Researcher: Our target is a PIN domain-containing protein from Treponema. The site is mostly helical, mixing hydrophobic and charged side chains, and the binder is an antibody Fv.

Target: MNGNILDTNIIIHILKGDSIVAGEAKKAGLIYIPVIVLGELMFGAEKSNLKQSNKEKYLRFCLSYPLLDVTRDVAQKYGKLKNILQTNGDILPENDIWISAIAITNEMTIITKDKHFERIPDLRIIKL

Starting design: VH: EVQLVESGGGLVQPGGSLRLSCAASGFKISDYPMDWVRQAPGKGLEWVADVVGLNSLIIYNQRFKGRFTLSVDRSKNTLYLQMNSLRAEDTAVYYCARFMYIFLEEDYWGQGTLVTVSS VL: DIQMTQSPSSLSASVGDRVTITCKASQDIGGLLAWYQQKPGKAPKLLIYSASILQTGVPSRFSGSGSGTDFTLTISSLQPEDFATYYCQQFYEPPFTFGQGTKVEIK

Modelled complex:
Amino acid sequence: MNGNILDTNIIIHILKGDSIVAGEAKKAGLIYIPVIVLGELMFGAEKSNLKQSNKEKYLRFCLSYPLLDVTRDVAQKYGKLKNILQTNGDILPENDIWISAIAITNEMTIITKDKHFERIPDLRIIKL
Amino acid sequence: EVQLVESGGGLVQPGGSLRLSCAASGFKISDYPMDWVRQAPGKGLEWVADVVGLNSLIIYNQRFKGRFTLSVDRSKNTLYLQMNSLRAEDTAVYYCARFMYIFLEEDYWGQGTLVTVSS
Amino acid sequence: DIQMTQSPSSLSASVGDRVTITCKASQDIGGLLAWYQQKPGKAPKLLIYSASILQTGVPSRFSGSGSGTDFTLTISSLQPEDFATYYCQQFYEPPFTFGQGTKVEIK
């Protein structure tokens, strides 16, 4: 399976015109957007001085690609993953655990700049 | 093969209305951003509006002050532009287009349909 | 709205010349810029996206550069089929505005 998930910071870099990040994402193959990532972008837009403009920009980008939902299978993976991380004493943001659960359930690679994802077992990562 | 065919242009008086159609073949229009772009005679290109996700998100150039309405009919695989309260400055060739700006390597344009707004 | 200003508005050149067209954005748009070619009576055709990435099937004599506010389209050795009008367009935020165009004519 050659699907790739963009995390929130990667999308922000792409939308600011970072050609290196955009080129690496394009080389990786098919792009998918987790619904959790869309949520983080919507929160970022709500905090900004240009709320409507940023919402439109982020929605237009995200709706151009398949959205990956939180399903029953994703929720089961999340529970298992969170228990493993807690047992190992690894502290990660909740949204990163959900995004990772979506990625693992769908057998996809996460494209990210965030080293937090390296602590998650069985997760495929392209770190930029 | 991907094709986009515009229709519905013609002569209309100021204050009138027209509905432009863009019939698509070779792909499902619900799967791609779809745009209207216009060009006044002898002038440059002007972005009008787009839709993403089968009417999930429609964004308009605010210059048209709500006079234009964009919609998609999935069953006919057709994009529409409803133009109301037309003015002389709306005289242009209207193109429909499929393009994604960041990762899509190909753009597709129709050949355009001429709208003339004149007494 | 983001204003896109092209320079020059027109130019005359001979086959084989190097042609440079510039596009300036009224604010930082990163690299979110495309270049189009339009011949009379035809729809525009994408040449360059993301400021510098050549569209499939476009000859290698075309290149794009720039980031932020200043962008350049270069034709390294002008060919007879390159006489056309060229437009830039920003994709940073709606409305996705075009430059006013640059007409390249035979000298």
């Amino acid at each position: 399976m050659n699907g790739n998930i963009l995390d929130t910071n990667i999308i922000i870099h792409i939308l600011k015109g970072d050609s290196i990040v955009a080129g690496e994402a394009k080389k990786a193959g098919l792009i998918y957007i987790p619904v959790i990532v869309l949520g983080e972008l919507m929160f970022g837009a709500e905090k900004s001085n240009l709320k409507q403009s940023n919402k439109e920009k982020y929605l237009r980008f995200c709706l151009s690609y398949p959205l990956l939902d939180v399903t029953r299978d994703v929720a089961q993976k999340y529970g298992k993953l969170k228990n493993i991380l807690q047992t190992n004493g690894d502290i990660l943001p909740e949204n990163d655990i959900w995004i990772s659960a979506i990625a693992i359930t769908n057998e996809m690679t996460i494209i990210t700049k965030d080293k937090h994802f390296e602590r998650i077992p069985d997760l495929r990562i392209i770190k930029l | 093969e991907v094709q986009l065919v515009e229709s519905g242009g013609g002569l209309v008086q100021p204050g009138g209305s027209l509905r432009l159609s863009c019939a698509a073949s070779g792909f499902k229009i619900s799967d791609y951003p779809m745009d209207w772009v216009r060009q006044a005679p002898g002038k440059g290109l002007e972005w009008v509006a787009d839709v993403v996700g089968l009417n999930s998100l429609i964004i308009y150039n605010q210059r048209f002050k709500g006079r234009f309405t964009l919609s998609v009919d999935r069953s006919k695989n057709t994009l529409y532009l409803q133009m109301n309260s037309l003015r002389a400055e709306d005289t242009a060739v209207y193109y429909c287009a499929r393009f994604m700006y960041i990762f899509l390597e190909e753009d597709y344009w129709g050949q355009g349909t001429l709208v003339t707004v004149s007494s | 709205d983001i204003q896109m200003t092209q320079s020059p508005s027109s130019l005359s050149a001979s086959v084989g010349d190097r042609v440079t067209i510039t596009c300036k954005a009224s604010q930082d748009i990163g690299g979110l810029l495309a270049w189009y070619q339009q011949k009379p009576g035809k729809a525009p055709k994408l040449l360059i996206y993301s400021a510098s990435i050549l569209q499939t099937g476009v000859p290698s004599r075309f290149s794009g550069s720039g980031s932020g506010t200043d962008f350049t389209l270069t034709i390294s050795s002008l060919q007879p089929e390159d006489f056309a009008t060229y437009y830039c367009q920003q994709f940073y935020e709606p409305p996705f505005t075009f430059g006013q165009g640059t007409k390249v004519e035979i000298k």

Modeller: Every structure and binding outcome here is computed, not measured. Numbering is sequential along each chain. Binder residues are marked heavy or light; all others are the target's.

Researcher: The first step is heavy Ile102Gln with light Gly31Asn. The isoleucine rests against target Ile14 and Phe61, and the glycine shares a backbone hydrogen bond with Gly17. Assuming this variant were built, would it beat the starting design?

Modeller: Probably not; it is predicted to fall short, so neither substitution stays. No reliable pose emerges, so I can only guess that polar glutamine suits that hydrophobic patch poorly.

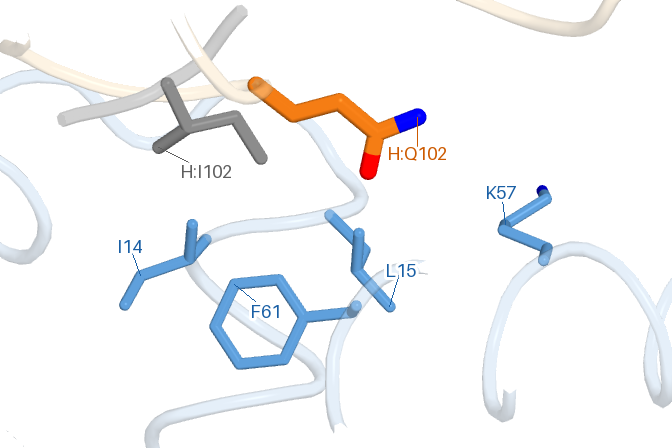
Heavy Ile102Gln near target Ile14, Leu15 and Phe61, with the old side chain gray, the new one orange and target residues blue. Each close-up shows one of several predicted models, with close polar atoms joined by dashes; the text goes by what most predictions agree on, which may be fewer bonds.

Researcher: Light Gly30 grazes target Lys16 and Gly17, while light Pro94 has no lasting contact. What is your estimate for light Gly30Tyr with light Pro94Phe?

Modeller: Binding strengthens, by this estimate, and both carry forward. The tyrosine lies against Lys16, and the phenylalanine against Glu56 and Arg60. Either ring may help by covering the carbon stems of those charged side chains.

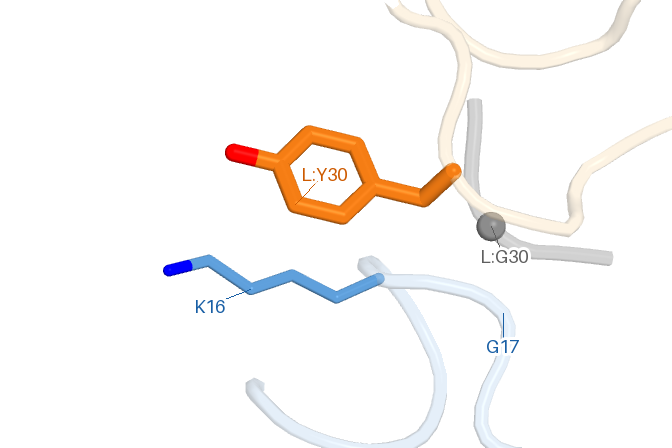
Light Gly30Tyr beside target Lys16 and Gly17.

Researcher: Heavy Ile102 touches target Ile14 and Phe61, and light Leu32 touches Leu15, Lys16 and Gly17. Would skipping heavy Ile102Leu with light Leu32Val mean missing a better binder?

Modeller: Yes, keep both; predicted binding improves. Heavy Leu102 reaches Ile14, Ala25, Lys26 and Ile31, heavy Tyr101 picks up Phe61, and light Val32 retains only Lys16. Leucine's different branching may fit this patch better, though the valine could also contribute.

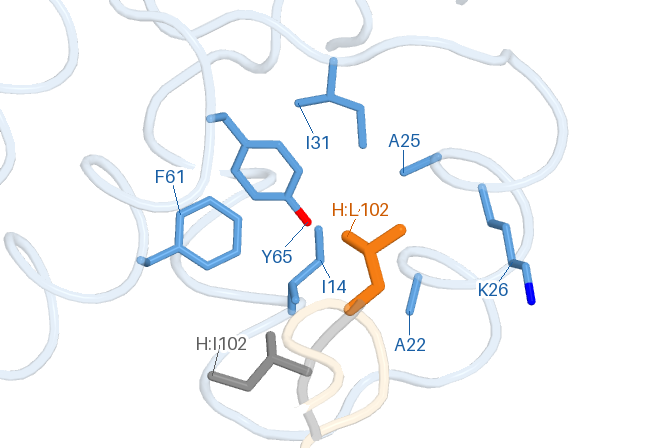
Heavy Ile102Leu among target Ile14, Ala25, Lys26, Ile31 and Phe61.

Researcher: Heavy Asp50 forms a salt bridge with target Arg60, and light Tyr30 leans on Lys16. Suppose heavy Asp50Ala and light Tyr30Phe were introduced. What would happen?

Modeller: Predicted binding weakens sharply, so both are discarded. The pose is too uncertain to read contacts from. Alanine cannot pair with arginine's charge, a plausible cause, but the tyrosine's hydroxyl disappears too.

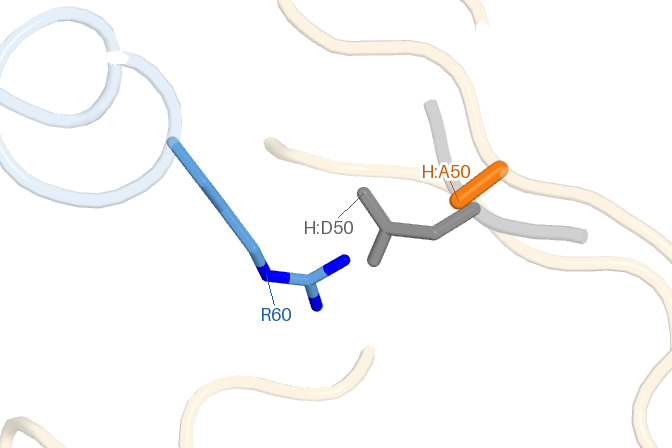
Heavy Asp50Ala beside target Arg60.

Researcher: Take heavy Asp50Ser, at that same Arg60 bridge, with heavy Leu104Asp, where leucine touches target Leu15. Would this beat the best design so far?

Modeller: Probably not; it is expected to bind less well, and neither is kept. Serine only brushes Arg60, and the new aspartate finds no stable partner. Losing the charge pair, the hydrophobic contact or both could explain it.

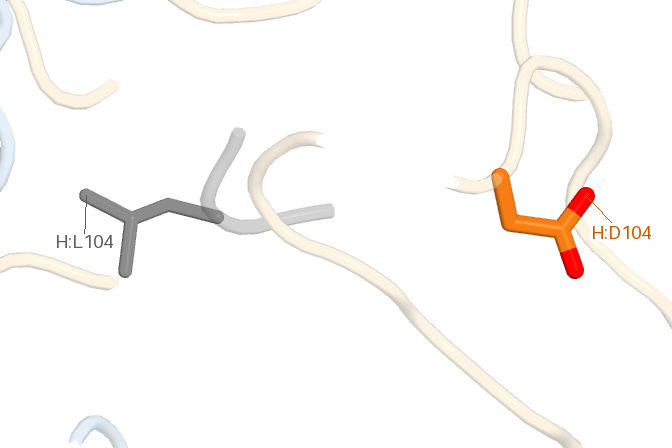
Heavy Leu104Asp, with the old binder laid onto the new pose and no target residue near enough to draw.

Researcher: Heavy Leu57 sits against target Leu59 and Arg60, and light Tyr30 against Lys16. Does heavy Leu57Phe with light Tyr30Ile strengthen, weaken or preserve binding?

Modeller: It weakens it greatly, by this estimate, so neither stays. Phenylalanine adds Glu56 and Leu63 to the old contacts, and isoleucine still meets Lys16, while light Ile53 loses Ser19. These contacts don't explain so large a decline.

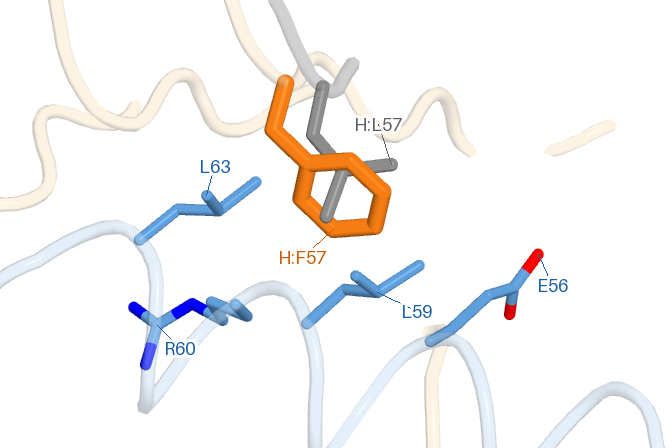
Heavy Leu57Phe with target Glu56, Leu59, Arg60 and Leu63.

Researcher: Heavy Asp50Val replaces the partner of target Arg60, and heavy Phe103Trp replaces a ring lying on Ala22, Gly23 and Lys26. Would dropping this pair cost us a better binder?

Modeller: No, drop it; predicted binding declines. Valine makes no lasting contact, tryptophan touches Ala22, Ala25 and Lys26, and heavy Tyr101 loses its hydrogen bond to Arg60. I suspect the missing salt bridge, although the larger ring may also disturb its loop.

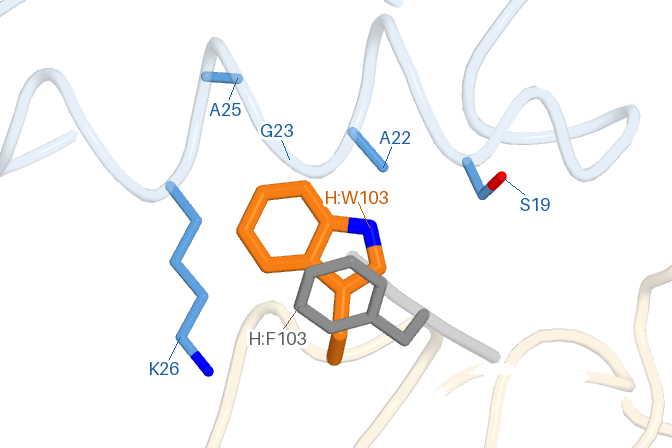
Heavy Phe103Trp near target Ala22, Gly23, Ala25 and Lys26.

Researcher: Light Gly31 now only skims target Lys16 and Gly17, and light Phe94 rests on Arg60. Suppose we introduce light Gly31Lys and light Phe94Pro?

Modeller: Probably little change in predicted binding, so the best design so far stands. Lysine skims the same residues, and proline just reaches Glu56. The ring at light 94 may therefore be dispensable, unless the lysine offsets its loss.

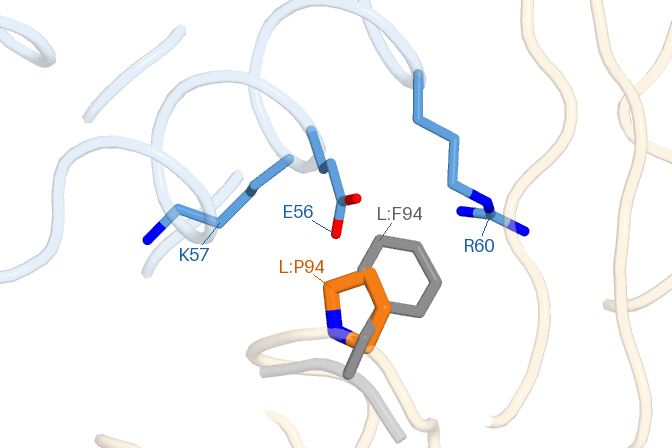
Light Phe94Pro near target Glu56, Lys57 and Arg60.

Researcher: Heavy Leu102 nestles among target Ile14, Ala25, Lys26 and Ile31, with light Phe94 still on Arg60. Would a variant with heavy Leu102Val and light Phe94Asp come out ahead?

Modeller: Probably not; its computed binding is weaker, and it is set aside. Valine touches just Ile14 and Phe61, while aspartate lands near the similarly negative Glu56. Shorter reach and charge repulsion are both plausible costs.

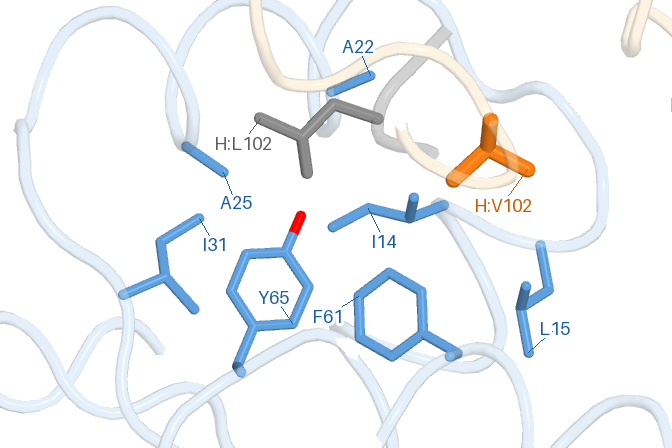
Heavy Leu102Val among target Ile14, Ala25, Ile31 and Phe61.

Researcher: Light Ile53 contacts target Ser19, and light Phe96 contacts Arg60. What is your best estimate for binding with light Ile53Gln and light Phe96Leu?

Modeller: It is preserved, by this estimate, and neither is adopted. Glutamine still meets Ser19, whereas leucine loses Arg60. Serine's polarity may accommodate glutamine, and this particular ring seems to be a lesser partner of the arginine.

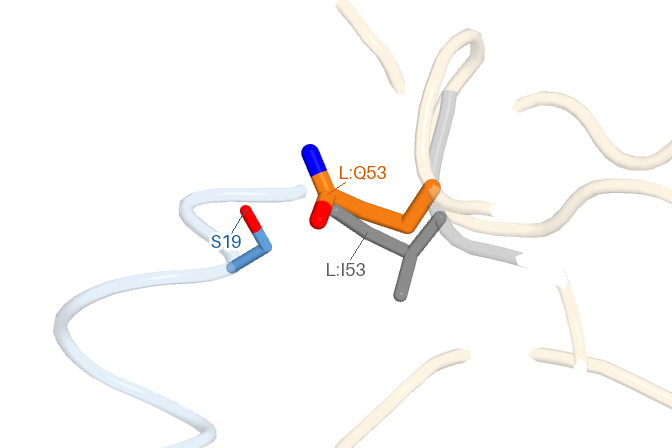
Light Ile53Gln beside target Ser19.

Researcher: Heavy Leu102Met alters the contact with target Ile14, Ala25, Lys26 and Ile31, and light Phe94Gln the one with Arg60. Would leaving them out mean missing a better binder?

Modeller: No, leave them out; modelled binding declines. Methionine keeps most of the patch, trading Lys26 for Tyr65, and glutamine hardly reaches Arg60. The flexible methionine may cost more to hold in place, but this step cannot separate the two substitutions.

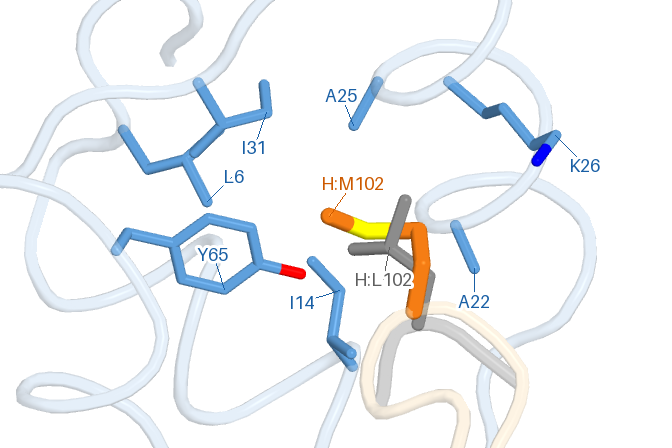
Heavy Leu102Met among target Ile14, Ala25, Lys26, Ile31 and Tyr65.

Researcher: With heavy Leu102 in that same patch and light Val32 against target Lys16, what would heavy Leu102Tyr plus light Val32Phe do?

Modeller: Binding is predicted to weaken severely, so both are rejected. The pose shifts, with tyrosine on Leu15 and Phe61, and phenylalanine on Leu15, Lys16 and Gly17. Heavy Tyr101, heavy Phe103 and heavy Leu104 all lose contacts, suggesting more bulk than the original arrangement can accommodate.

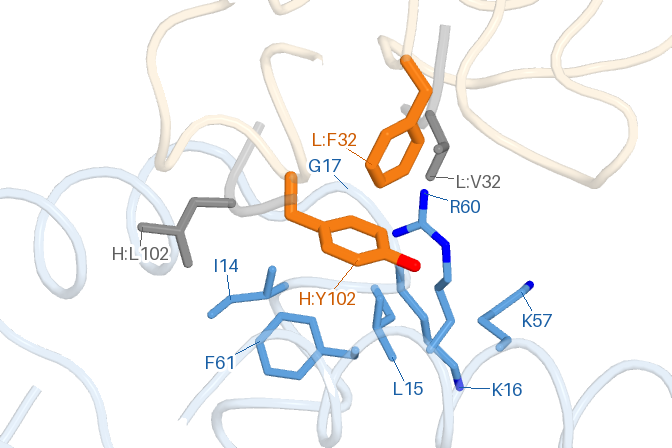
Heavy Leu102Tyr and light Val32Phe near target Leu15, Lys16, Gly17 and Phe61.

Researcher: Heavy Pro33 touches target Arg60, and heavy Phe103 covers Ala22, Gly23 and Lys26. If built, would heavy Pro33Asp with heavy Phe103His beat the best design so far?

Modeller: Probably not; it falls short in the prediction and is not kept. Aspartate hydrogen-bonds to Ser64, but histidine holds only Ala22, and heavy Tyr101 loses its hydrogen bond to Arg60. The new bond may not repay those losses.

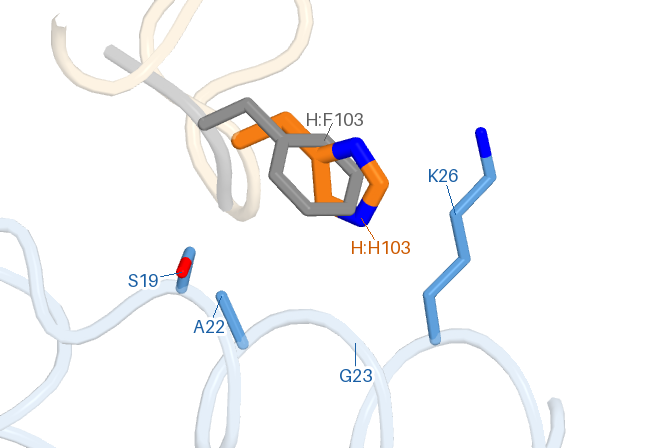
Heavy Phe103His near target Ala22, Gly23 and Lys26.

Researcher: Light Gly31Leu comes alone, at the glycine that skims target Lys16 and Gly17. Do you estimate stronger, weaker or unchanged binding?

Modeller: Stronger, by this estimate, and it carries forward. Leucine settles against Gly17, and its backbone hydrogen-bonds to that of Lys16. The gain belongs to this substitution, perhaps because it adds packing and steadies a flexible backbone.

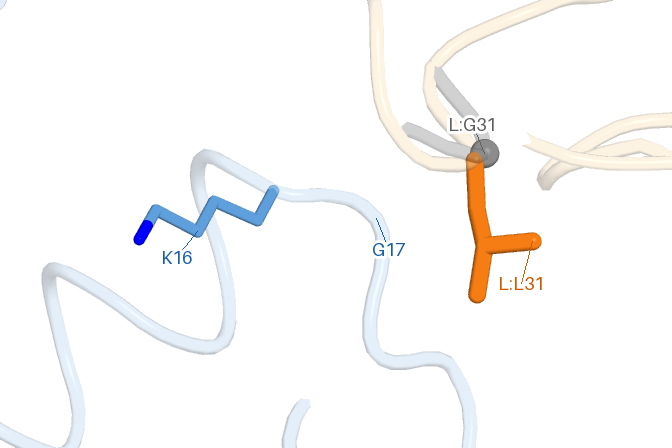
Light Gly31Leu beside target Lys16 and Gly17.

Researcher: Heavy Met100 touches target Lys26. Heavy Tyr101 lies against Arg60, Phe61 and Ser64, hydrogen-bonding to Arg60 and the Phe61 backbone. Would omitting heavy Met100Asp with heavy Tyr101Ala mean missing a better binder?

Modeller: Yes, keep them; predicted binding improves. Alanine fits against Phe61 and Tyr65, while aspartate has no consistent contact. With hydrogen bonds lost, the contacts don't explain the gain. A smaller residue may seat the loop more easily, or negative charge may suit the region around Lys26.

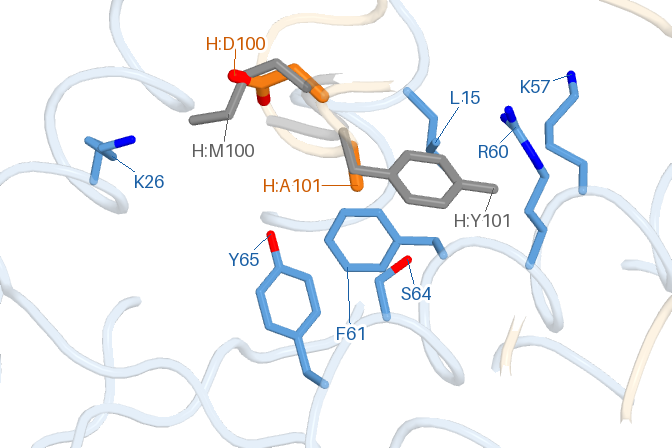
Heavy Tyr101Ala and heavy Met100Asp with target Lys26, Arg60, Phe61, Ser64 and Tyr65.

Researcher: Heavy Phe103 still covers target Ala22, Gly23 and Lys26, and the backbone of light Tyr92 hydrogen-bonds to Lys57. Suppose heavy Phe103Leu and light Tyr92Phe were introduced?

Modeller: Little change is expected, and neither is taken up. The backbone bond survives, as it needs no hydroxyl. Leucine touches only Lys26, but heavy Asp100 gains a salt bridge to that lysine, possibly compensating for the lost packing.

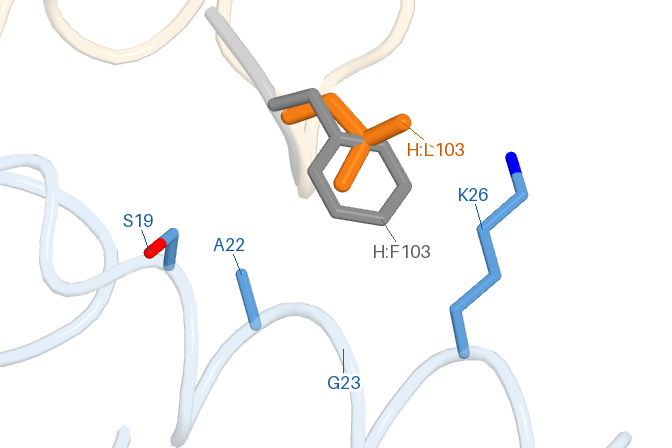
Heavy Phe103Leu near target Ala22, Gly23 and Lys26.

Researcher: Which design is best overall?

Modeller: The one with heavy Met100Asp, Tyr101Ala and Ile102Leu, plus light Gly30Tyr, Gly31Leu, Leu32Val and Pro94Phe. It is predicted to bind far better than the start, with a confidently modelled interface.

Final design: VH: EVQLVESGGGLVQPGGSLRLSCAASGFKISDYPMDWVRQAPGKGLEWVADVVGLNSLIIYNQRFKGRFTLSVDRSKNTLYLQMNSLRAEDTAVYYCARFDALFLEEDYWGQGTLVTVSS VL: DIQMTQSPSSLSASVGDRVTITCKASQDIYLVLAWYQQKPGKAPKLLIYSASILQTGVPSRFSGSGSGTDFTLTISSLQPEDFATYYCQQFYEFPFTFGQGTKVEIK

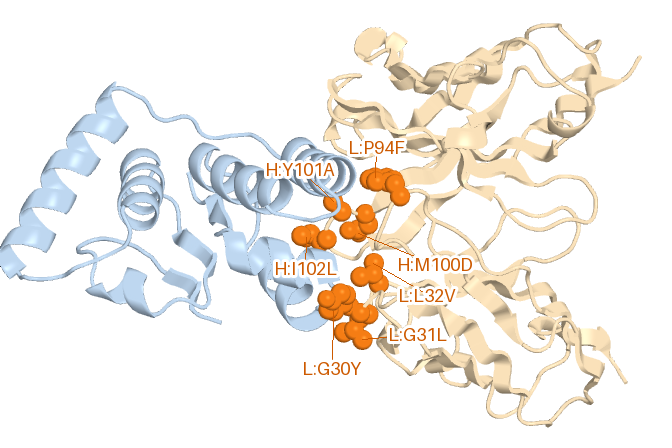
The whole final complex, with the target pale blue, the binder pale orange and side chains that differ from the start as orange spheres.

Researcher: What does this target want from a binder?

Modeller: The predictions favor surrounding target Arg60 with acids and nonpolar side chains. Heavy Asp35 and heavy Asp50 form salt bridges to it, while heavy Val52, heavy Leu57 and several aromatic rings flank it. They also favor leucine at heavy 102 for the hydrophobic patch around Ile14, Ile31 and Phe61, beside a small heavy Ala101 paired with heavy Asp100, and hydrophobic residues at heavy 103 and 104. At target Lys16 and Gly17, they favor light Tyr30, light Leu31 and light Val32.

They argue against removing the charge at heavy 50, putting an acid at light 94 near Glu56, or crowding heavy 102 and light 32 with rings. Only light Gly31Leu is tested alone, so the other preferences are inferences from paired substitutions and modelled contacts.